Biochemist: The target is the probable endolytic peptidoglycan transglycosylase RlpA from Actinomycetota, possibly just one domain of it: MGLPPGFASTGVTFEGVASWYGPGFEGNLTANGEIFDPSKFTAASKELPFGTWLYVEFQGRGVIVRINDRGPYADGRVIDLSQAAAEAIGMSGVGWVTIEILVKT

The starting nanobody, numbered sequentially along its chain, is: QVQLQESGGGLVQAGGSLRLSCAASGNILNIYLMGWYRQAPGKEREFVAAILFKDRLAYADSVKGRFTISRDNAKNTVYLQMNSLKPEDTAVYYCASILESYWGQGTQVTVSS

Backbone model:
């Protein structure tokens, strides 16, 4: 319902602790071989396939990210957001997020 | 190509239990990101439960605490244990490969009051 054109919800949601990364990683290759750009809406996941689209919501603000990287490997975290994605939802440091799996239409 | 076969549906009284099975065949190497959807007459298909990761499952709010999704990797089979069934759980239940949008043929679950 609130998704931009070109995305549909799978109905699948889960929650967990998110963190973010960016500084010190600019220009490095992500796990799927892309050049990391902290200004783009991307994210890292331990297990979700590369290219998976997610709607990530923190305290009522959401962003759509694409998985292009692996991690986080610290216990208890489910996703690492790019710097831009974390900023878009107002998340400083770590936060509890709701994640919804999307598909492109 | 993946083929999905659901089984285990039937008629059950409210408060009862059923266990659905989904046998996956074809080019299946990973039963994660698989799950169950359901469709009641006159309604849109809705999400029920999914296996996301080895240790992470997802459930629709309407079934939390009553339904349990699980897997048997050796048999390439996903299960849905449905307890405390209610008449509103009546629907055709579909097994699905969530990101690839592959669906089984469905199995009817009817919960009588």

Structural biologist: Nothing here is measured in a lab; the structures and the verdict on every change are computed predictions.

Biochemist: Does the binder mutant Y32D/R56W gain or lose affinity for the target?

Structural biologist: It gains predicted affinity and becomes the reference, the design to beat. In CDR2, R56 lay against target F14 and hydrogen-bonded to the E15 backbone. W56 gives up that bond but spreads across target F14, E47 and L48, while binder L52 moves from target V12 and F14 to E47 and L48. In CDR1, D32 grazes target P49, where tyrosine had no steady contact. The broad indole plausibly suits this largely nonpolar patch, though neither substitution is isolated.

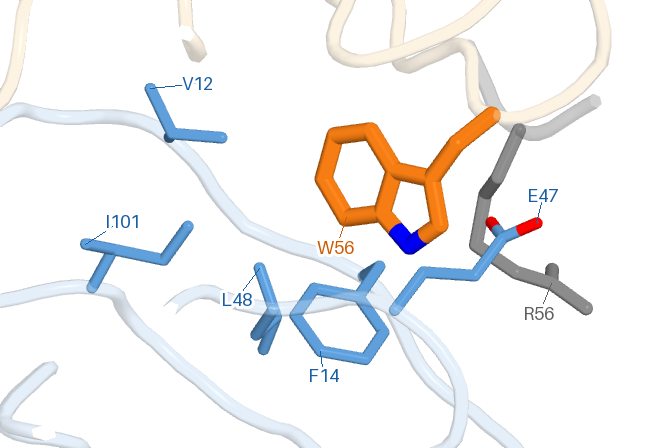
R56W near target F14, E47 and L48, with the old binder laid onto the new pose; old side chains are gray, new ones orange and target residues blue. Only one of the repeated predictions is pictured each time, with dashes for its possible hydrogen bonds; the text counts only contacts that most of the models share.

Biochemist: Evaluate D32R/A50V: better binder, worse, or equivalent?

Structural biologist: A worse binder in the prediction, so the reference stays. R32 rests more fully on target P49, and V50 in CDR2 meets target V12 just as alanine did. The contacts don't explain the drop, although either larger side chain might crowd its surroundings.

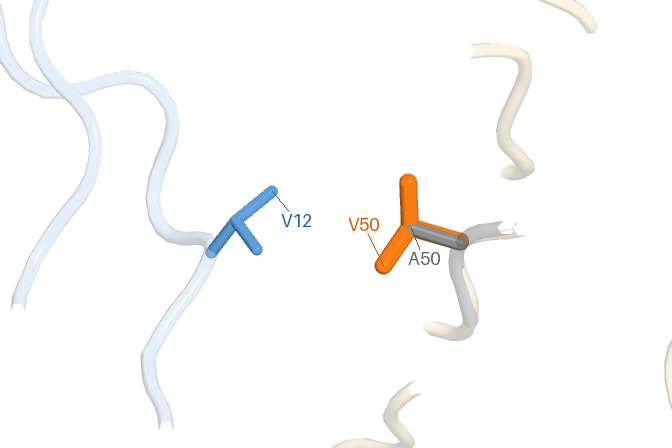
A50V beside target V12.

Biochemist: True or false: D32S/L99F strengthens binding.

Structural biologist: True, predicted binding improves, and both substitutions carry forward. S32 only brushes target P49, like the aspartate. In CDR3, L99 leaned on P49 alone, whereas F99 also reaches target T52 and I101. Binder W56 picks up I101 too, although Y37 and I98 lose some packing on target T10 and V12, respectively. The ring probably covers more nonpolar surface, but serine may share the credit.

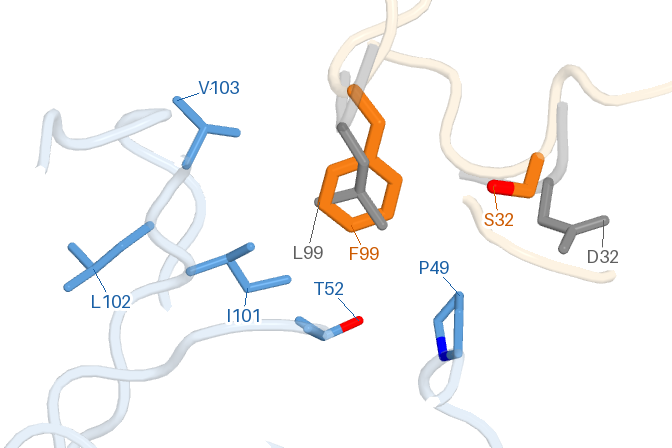
L99F and D32S with target P49, T52, I101 and V103.

Biochemist: Does L52F/A58P strengthen the binder's hold?

Structural biologist: No, modelled binding gets much weaker. F52 keeps leucine's target partners, E47, L48 and P49. P58 settles on target V12, where alanine skimmed V12, T13 and F14. Binder K54 gains contact with target E47 as W56 loses it. Proline's rigid backbone or the bulkier ring may distort CDR2.

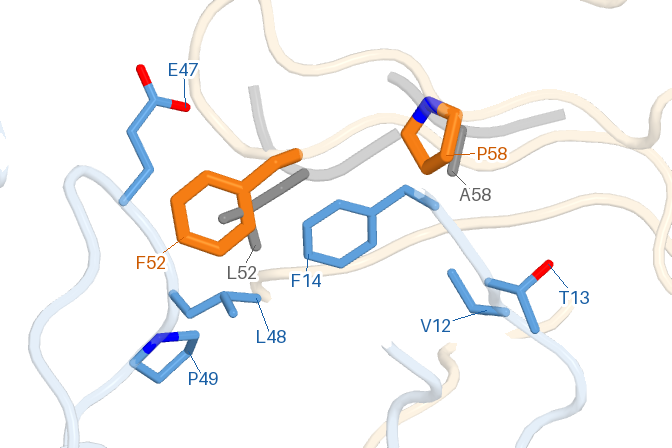
L52F and A58P with target V12 to F14 and E47 to P49.

Biochemist: How does F53Y/A58G bind compared with the reference?

Structural biologist: Far more weakly, by prediction. Y53 presses on target E47, which phenylalanine only grazed, while G58 keeps just a faint touch on target T13. Binder W56 loses target E47 and I101. Glycine may loosen the backbone that positions the tryptophan, though the tyrosine could also be responsible.

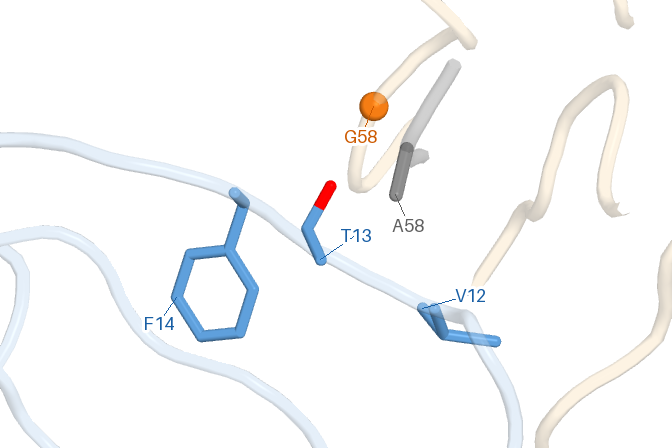
A58G beside target V12, T13 and F14.

Biochemist: Is affinity gained or lost with A58G/F99Y?

Structural biologist: A great deal of predicted affinity is lost, and the binder takes a different pose. Y99 lies against target G51, abandoning P49, T52 and I101, and G58 merely skims target T10 and V12. The hydroxyl may not fit where the plain ring sat, but A58G appears in the previous mutant too, so tyrosine cannot take all the blame.

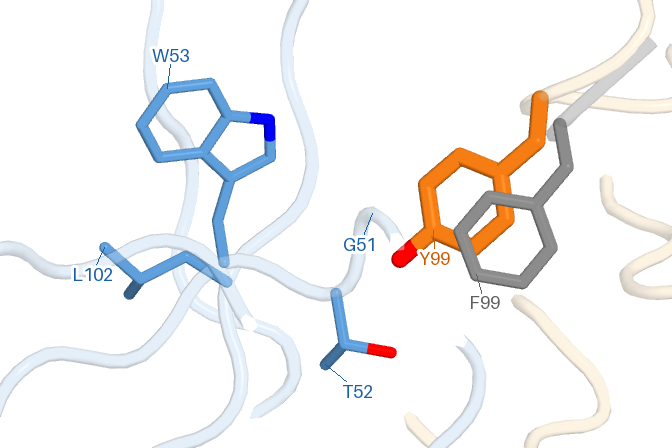
F99Y near target G51, T52 and W53, with the old binder laid onto the new pose.

Biochemist: Is D55R/F99A better, worse, or equivalent?

Structural biologist: Much worse, as computed. R55 in CDR2 forms a salt bridge with target E47, which aspartate hardly reached. But A99 loses all three of the ring's partners and only brushes target V103. The pose shifts, and binder W56 leaves target F14 and E47. A favorable charge pair apparently cannot replace that much packing.

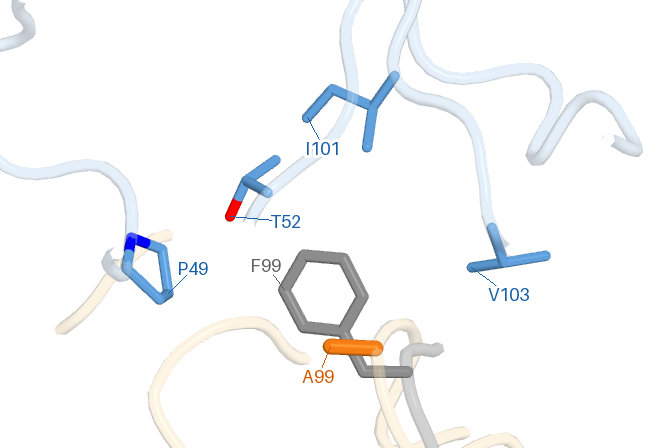
F99A with target P49, T52, I101 and V103.

Biochemist: True or false: L52I/Y59P tightens binding.

Structural biologist: False; predicted binding gets much weaker. I52 keeps target L48 but loses E47 and P49, and P59 drops tyrosine's light touch on target T13. Binder W56 also loses target I101, and new contacts from S32, L33 and F99 don't compensate. Isoleucine branches nearer the backbone than leucine and may fit differently, while proline may strain the end of CDR2.

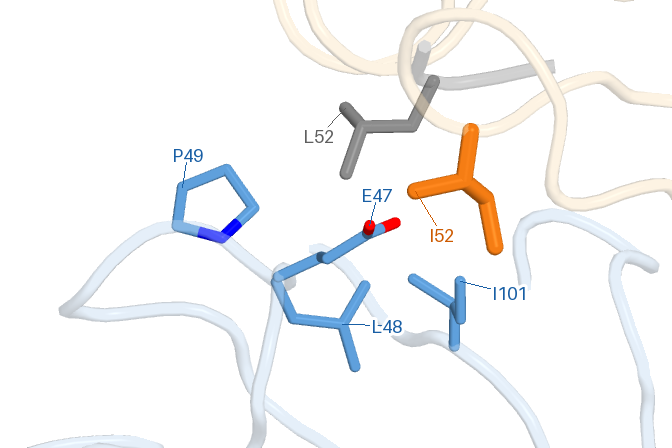
L52I with target E47, L48 and P49.

Biochemist: Does S32I/W56R give a firmer hold?

Structural biologist: No, the expected hold is far weaker. I32 makes fuller contact with target P49 than serine did, while binder L52 loses that proline. R56 keeps target F14 and reaches V78, but gives up E47, L48 and I101. That supports the value of a broad ring at 56, although isoleucine competing for P49 could contribute.

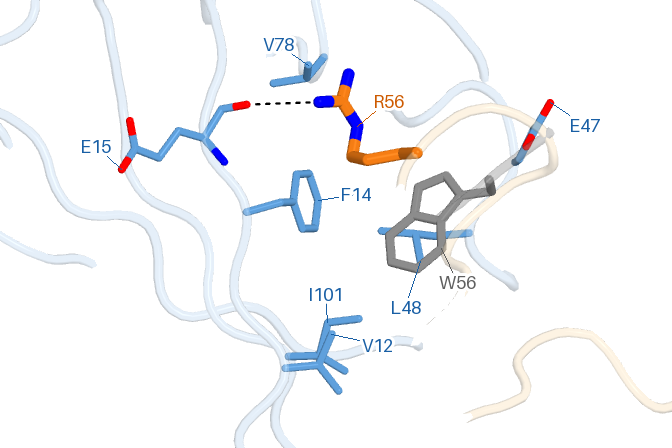
W56R among target F14, E47, L48, V78 and I101.

Biochemist: Describe how L52V/D55E binds relative to the reference.

Structural biologist: It is predicted to bind more weakly. The shorter V52 retains target E47 but no longer reaches L48 or P49, and E55 brings its negative charge close to that same glutamate. Lost packing and repulsion probably outweigh a new backbone hydrogen bond between binder W56 and target E47.

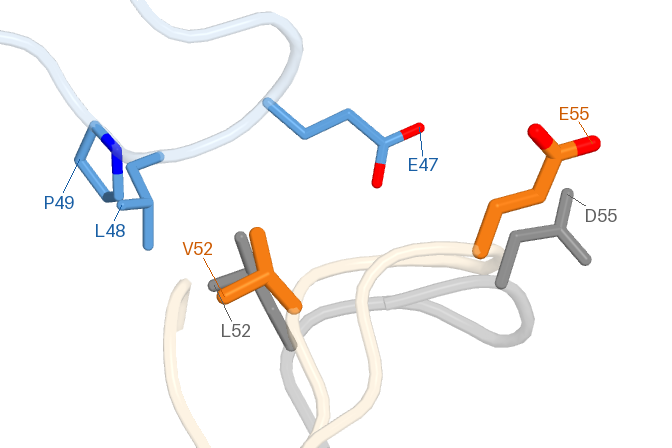
L52V and D55E beside target E47, L48 and P49.

Biochemist: Does S32D/F99K gain or lose affinity?

Structural biologist: It loses predicted affinity heavily, and the placement is too uncertain to read contacts from. Aspartate at 32 was tolerated in an earlier reference, so lysine is the likelier cause: it puts a charge where a ring lay on target P49, T52 and I101.

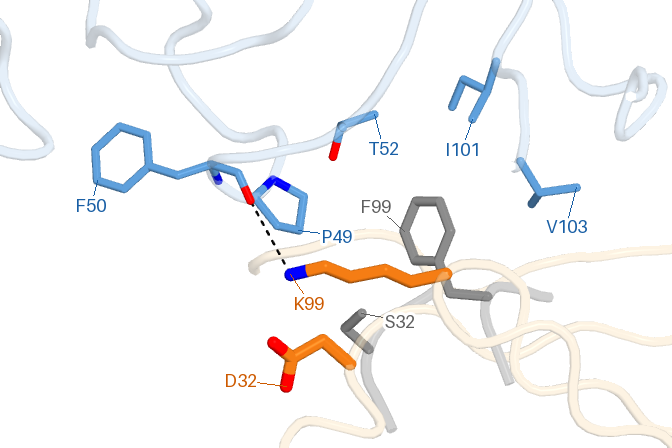
F99K and S32D with target P49, T52 and I101.

Biochemist: Evaluate L52F/Y59N against the reference.

Structural biologist: A far worse binder in the model. F52 holds only target P49, losing E47 and L48, and binder F99 slips off target T52. N59 grazes target T13 much as tyrosine did. Both mutants with phenylalanine at 52 fare badly, suggesting it is too bulky, though each carries another change.

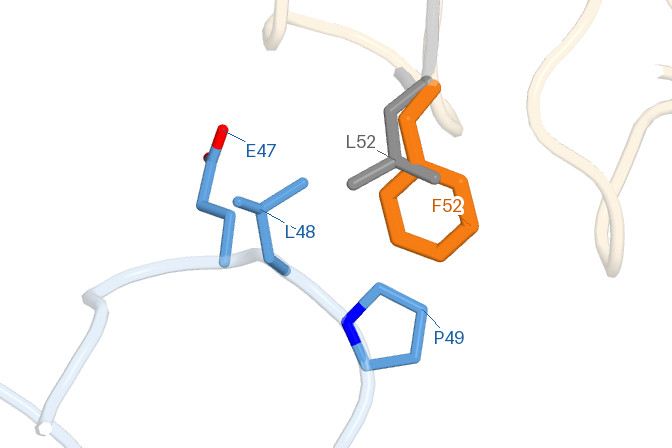
L52F with target E47, L48 and P49.

Biochemist: True or false: L52I/I98F improves binding.

Structural biologist: False; computed binding is much weaker, and no reliable arrangement of the complex emerges. In the reference, L52 covers target E47, L48 and P49, while I98 in CDR3 rests on target T10. Reshaping both may disturb two footholds at once.

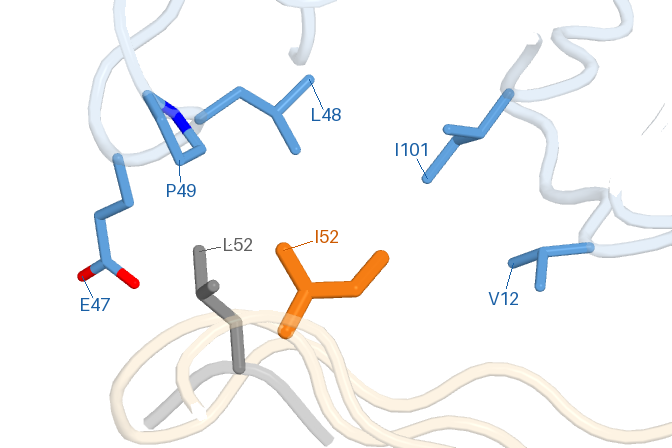
L52I with target E47, L48, P49 and I101.

Biochemist: Does L52I/I98Y strengthen the hold on the target?

Structural biologist: No, predicted binding again falls sharply, without a trustworthy pose. Adding a hydroxyl to the ring at 98 rescues nothing. All three mutants containing I52 fare badly, so it remains a suspect alongside the ring.

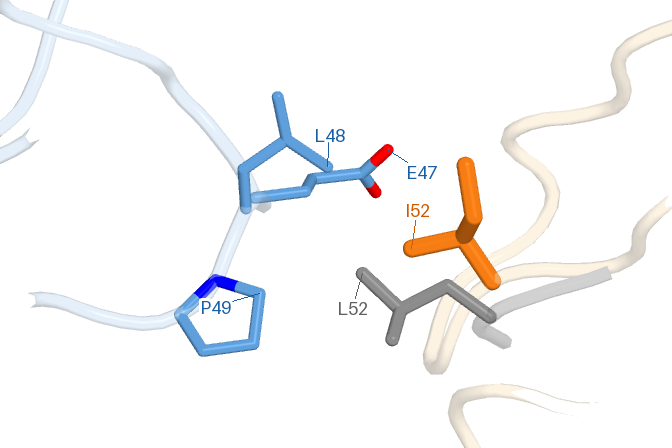
L52I near target E47, L48 and P49, with the mutant laid onto the earlier design's pose.

Biochemist: How does K54T/D55G compare with the reference?

Structural biologist: It is predicted to bind more tightly and becomes the new reference. In CDR2, K54 had no steady target contact, whereas T54 hydrogen-bonds to target E47. G55 makes no lasting contact, but removes an acid from that glutamate's vicinity and may let the loop turn more easily. Binder I98 regains target V12, L52 loses target L48, and binder D61 comes near the like-charged target E15. Either substitution, or both, could drive the gain.

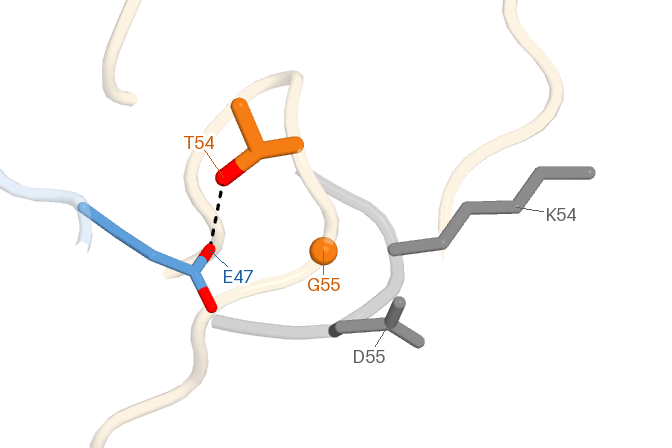
K54T and D55G beside target E47, with the old binder laid onto the new pose.

Biochemist: Tell me whether S32N/I98F gains or loses affinity.

Structural biologist: It loses a lot of predicted affinity. N32 drops serine's slight contact with target P49, and F98 meets target T10 and V12 just as isoleucine did. Those contacts explain little. Still, an aromatic at 98 now fares badly without I52, hinting that the site prefers a compact aliphatic side chain.

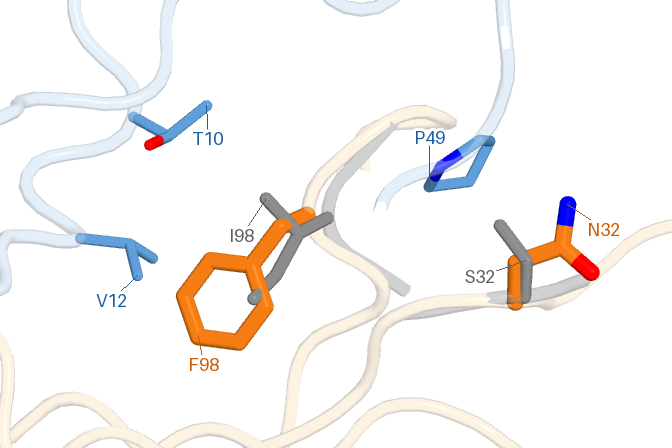
I98F and S32N with target T10, V12 and P49.

Biochemist: S32D/L52T: better, worse, or equivalent?

Structural biologist: Much worse, by prediction. D32 no longer touches target P49, and the binder's T52 keeps that proline but loses target E47. The hydrogen bond from binder T54 to E47 disappears, as does the contact of I98 with target V12. The weakened grip on the glutamate may account for the drop.

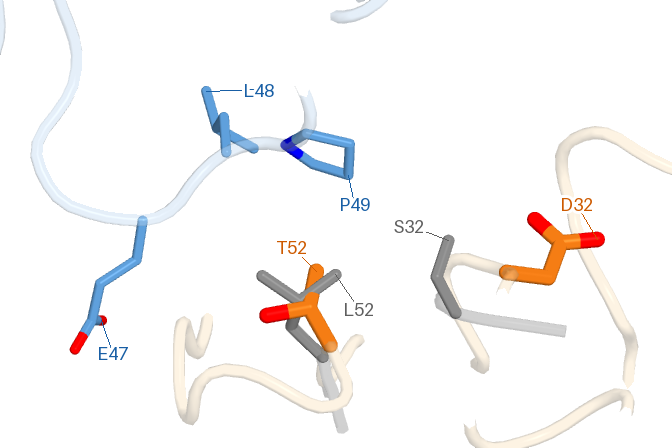
L52T and S32D with target E47, L48 and P49.

Biochemist: True or false: S32V/L52R strengthens binding.

Structural biologist: False; modelled binding gets far weaker, and the complex has no dependable geometry. Arginine might seem a natural partner for target E47, but it replaces a leucine that also lies against target P49. Its length and charge may fit poorly there, and valine adds bulk near the same proline.

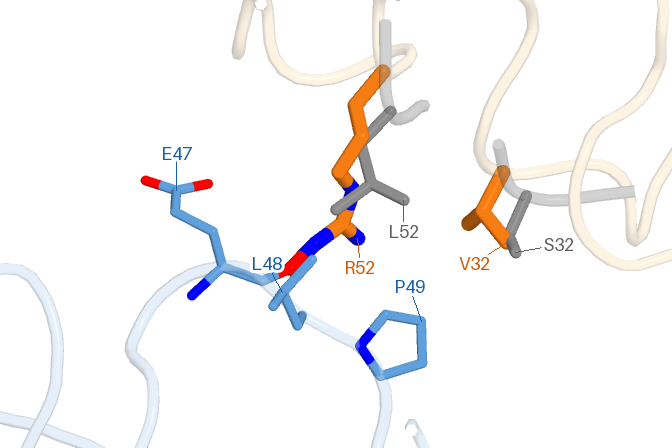
L52R and S32V with target E47, L48 and P49.

Biochemist: Does L52T/F99L strengthen the binder's hold?

Structural biologist: No, predicted binding stays roughly where it was, and the reference stands. The binder's T52 trades target P49 for F14 and hydrogen-bonds to E47, while T54 adds a backbone hydrogen bond to that glutamate. L99 keeps target P49 and T52 but loses I101. Binder W56 lets go of target E47, L48 and I101, as binder L33 picks up F14 and I101. Gains seem to balance losses, so threonine at 52 can be tolerated, apparently when the bonds to E47 are in place.

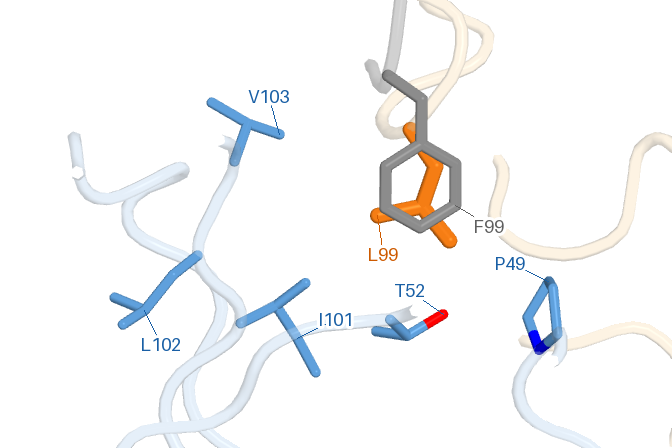
F99L with target P49, T52, I101 and V103.

Biochemist: Which design is best overall?

Structural biologist: The one carrying Y32S/K54T/D55G/R56W/L99F, which is predicted to bind far better than the start, with a confidently modelled interface. Its sequence is: QVQLQESGGGLVQAGGSLRLSCAASGNILNISLMGWYRQAPGKEREFVAAILFTGWLAYADSVKGRFTISRDNAKNTVYLQMNSLKPEDTAVYYCASIFESYWGQGTQVTVSS

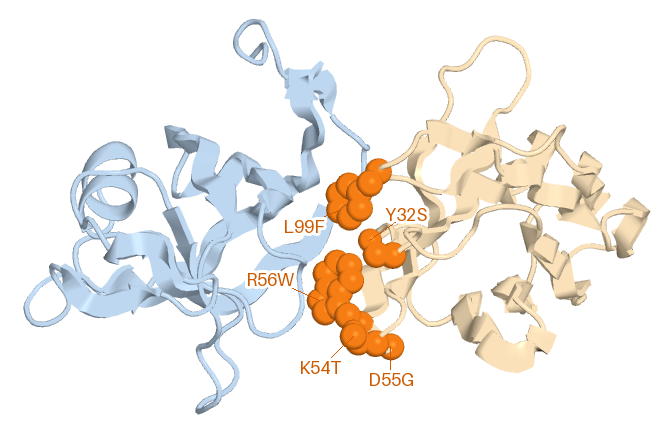
The whole final complex, with the target pale blue, the binder pale orange and the side chains that differ from the start as orange spheres.

Biochemist: What does this target want from a binder?

Structural biologist: The predictions favor broad nonpolar packing with a few well-placed hydrogen bonds. Binder W56 spans target F14, E47, L48 and I101, and F99 covers target P49, T52 and I101. Leucine can serve at 99, whereas mutants with alanine, lysine or tyrosine there fare badly. Target E47 is best served by leucine at 52, a small hydrogen-bonding threonine at 54 and glycine, rather than an acid, at 55.

The target's T10 to V12 stretch is held by the binder's framework Y37, which hydrogen-bonds to the T10 backbone, along with F47, A50 and the aliphatic I98. Position 32 does best with a small serine.

The predictions argue against rings at 98, phenylalanine, isoleucine or arginine at 52, proline at 58 or 59, and glycine at 58. Because every mutant changes two residues, these preferences are inferences from combinations, and whether any of these designs really binds is unknown.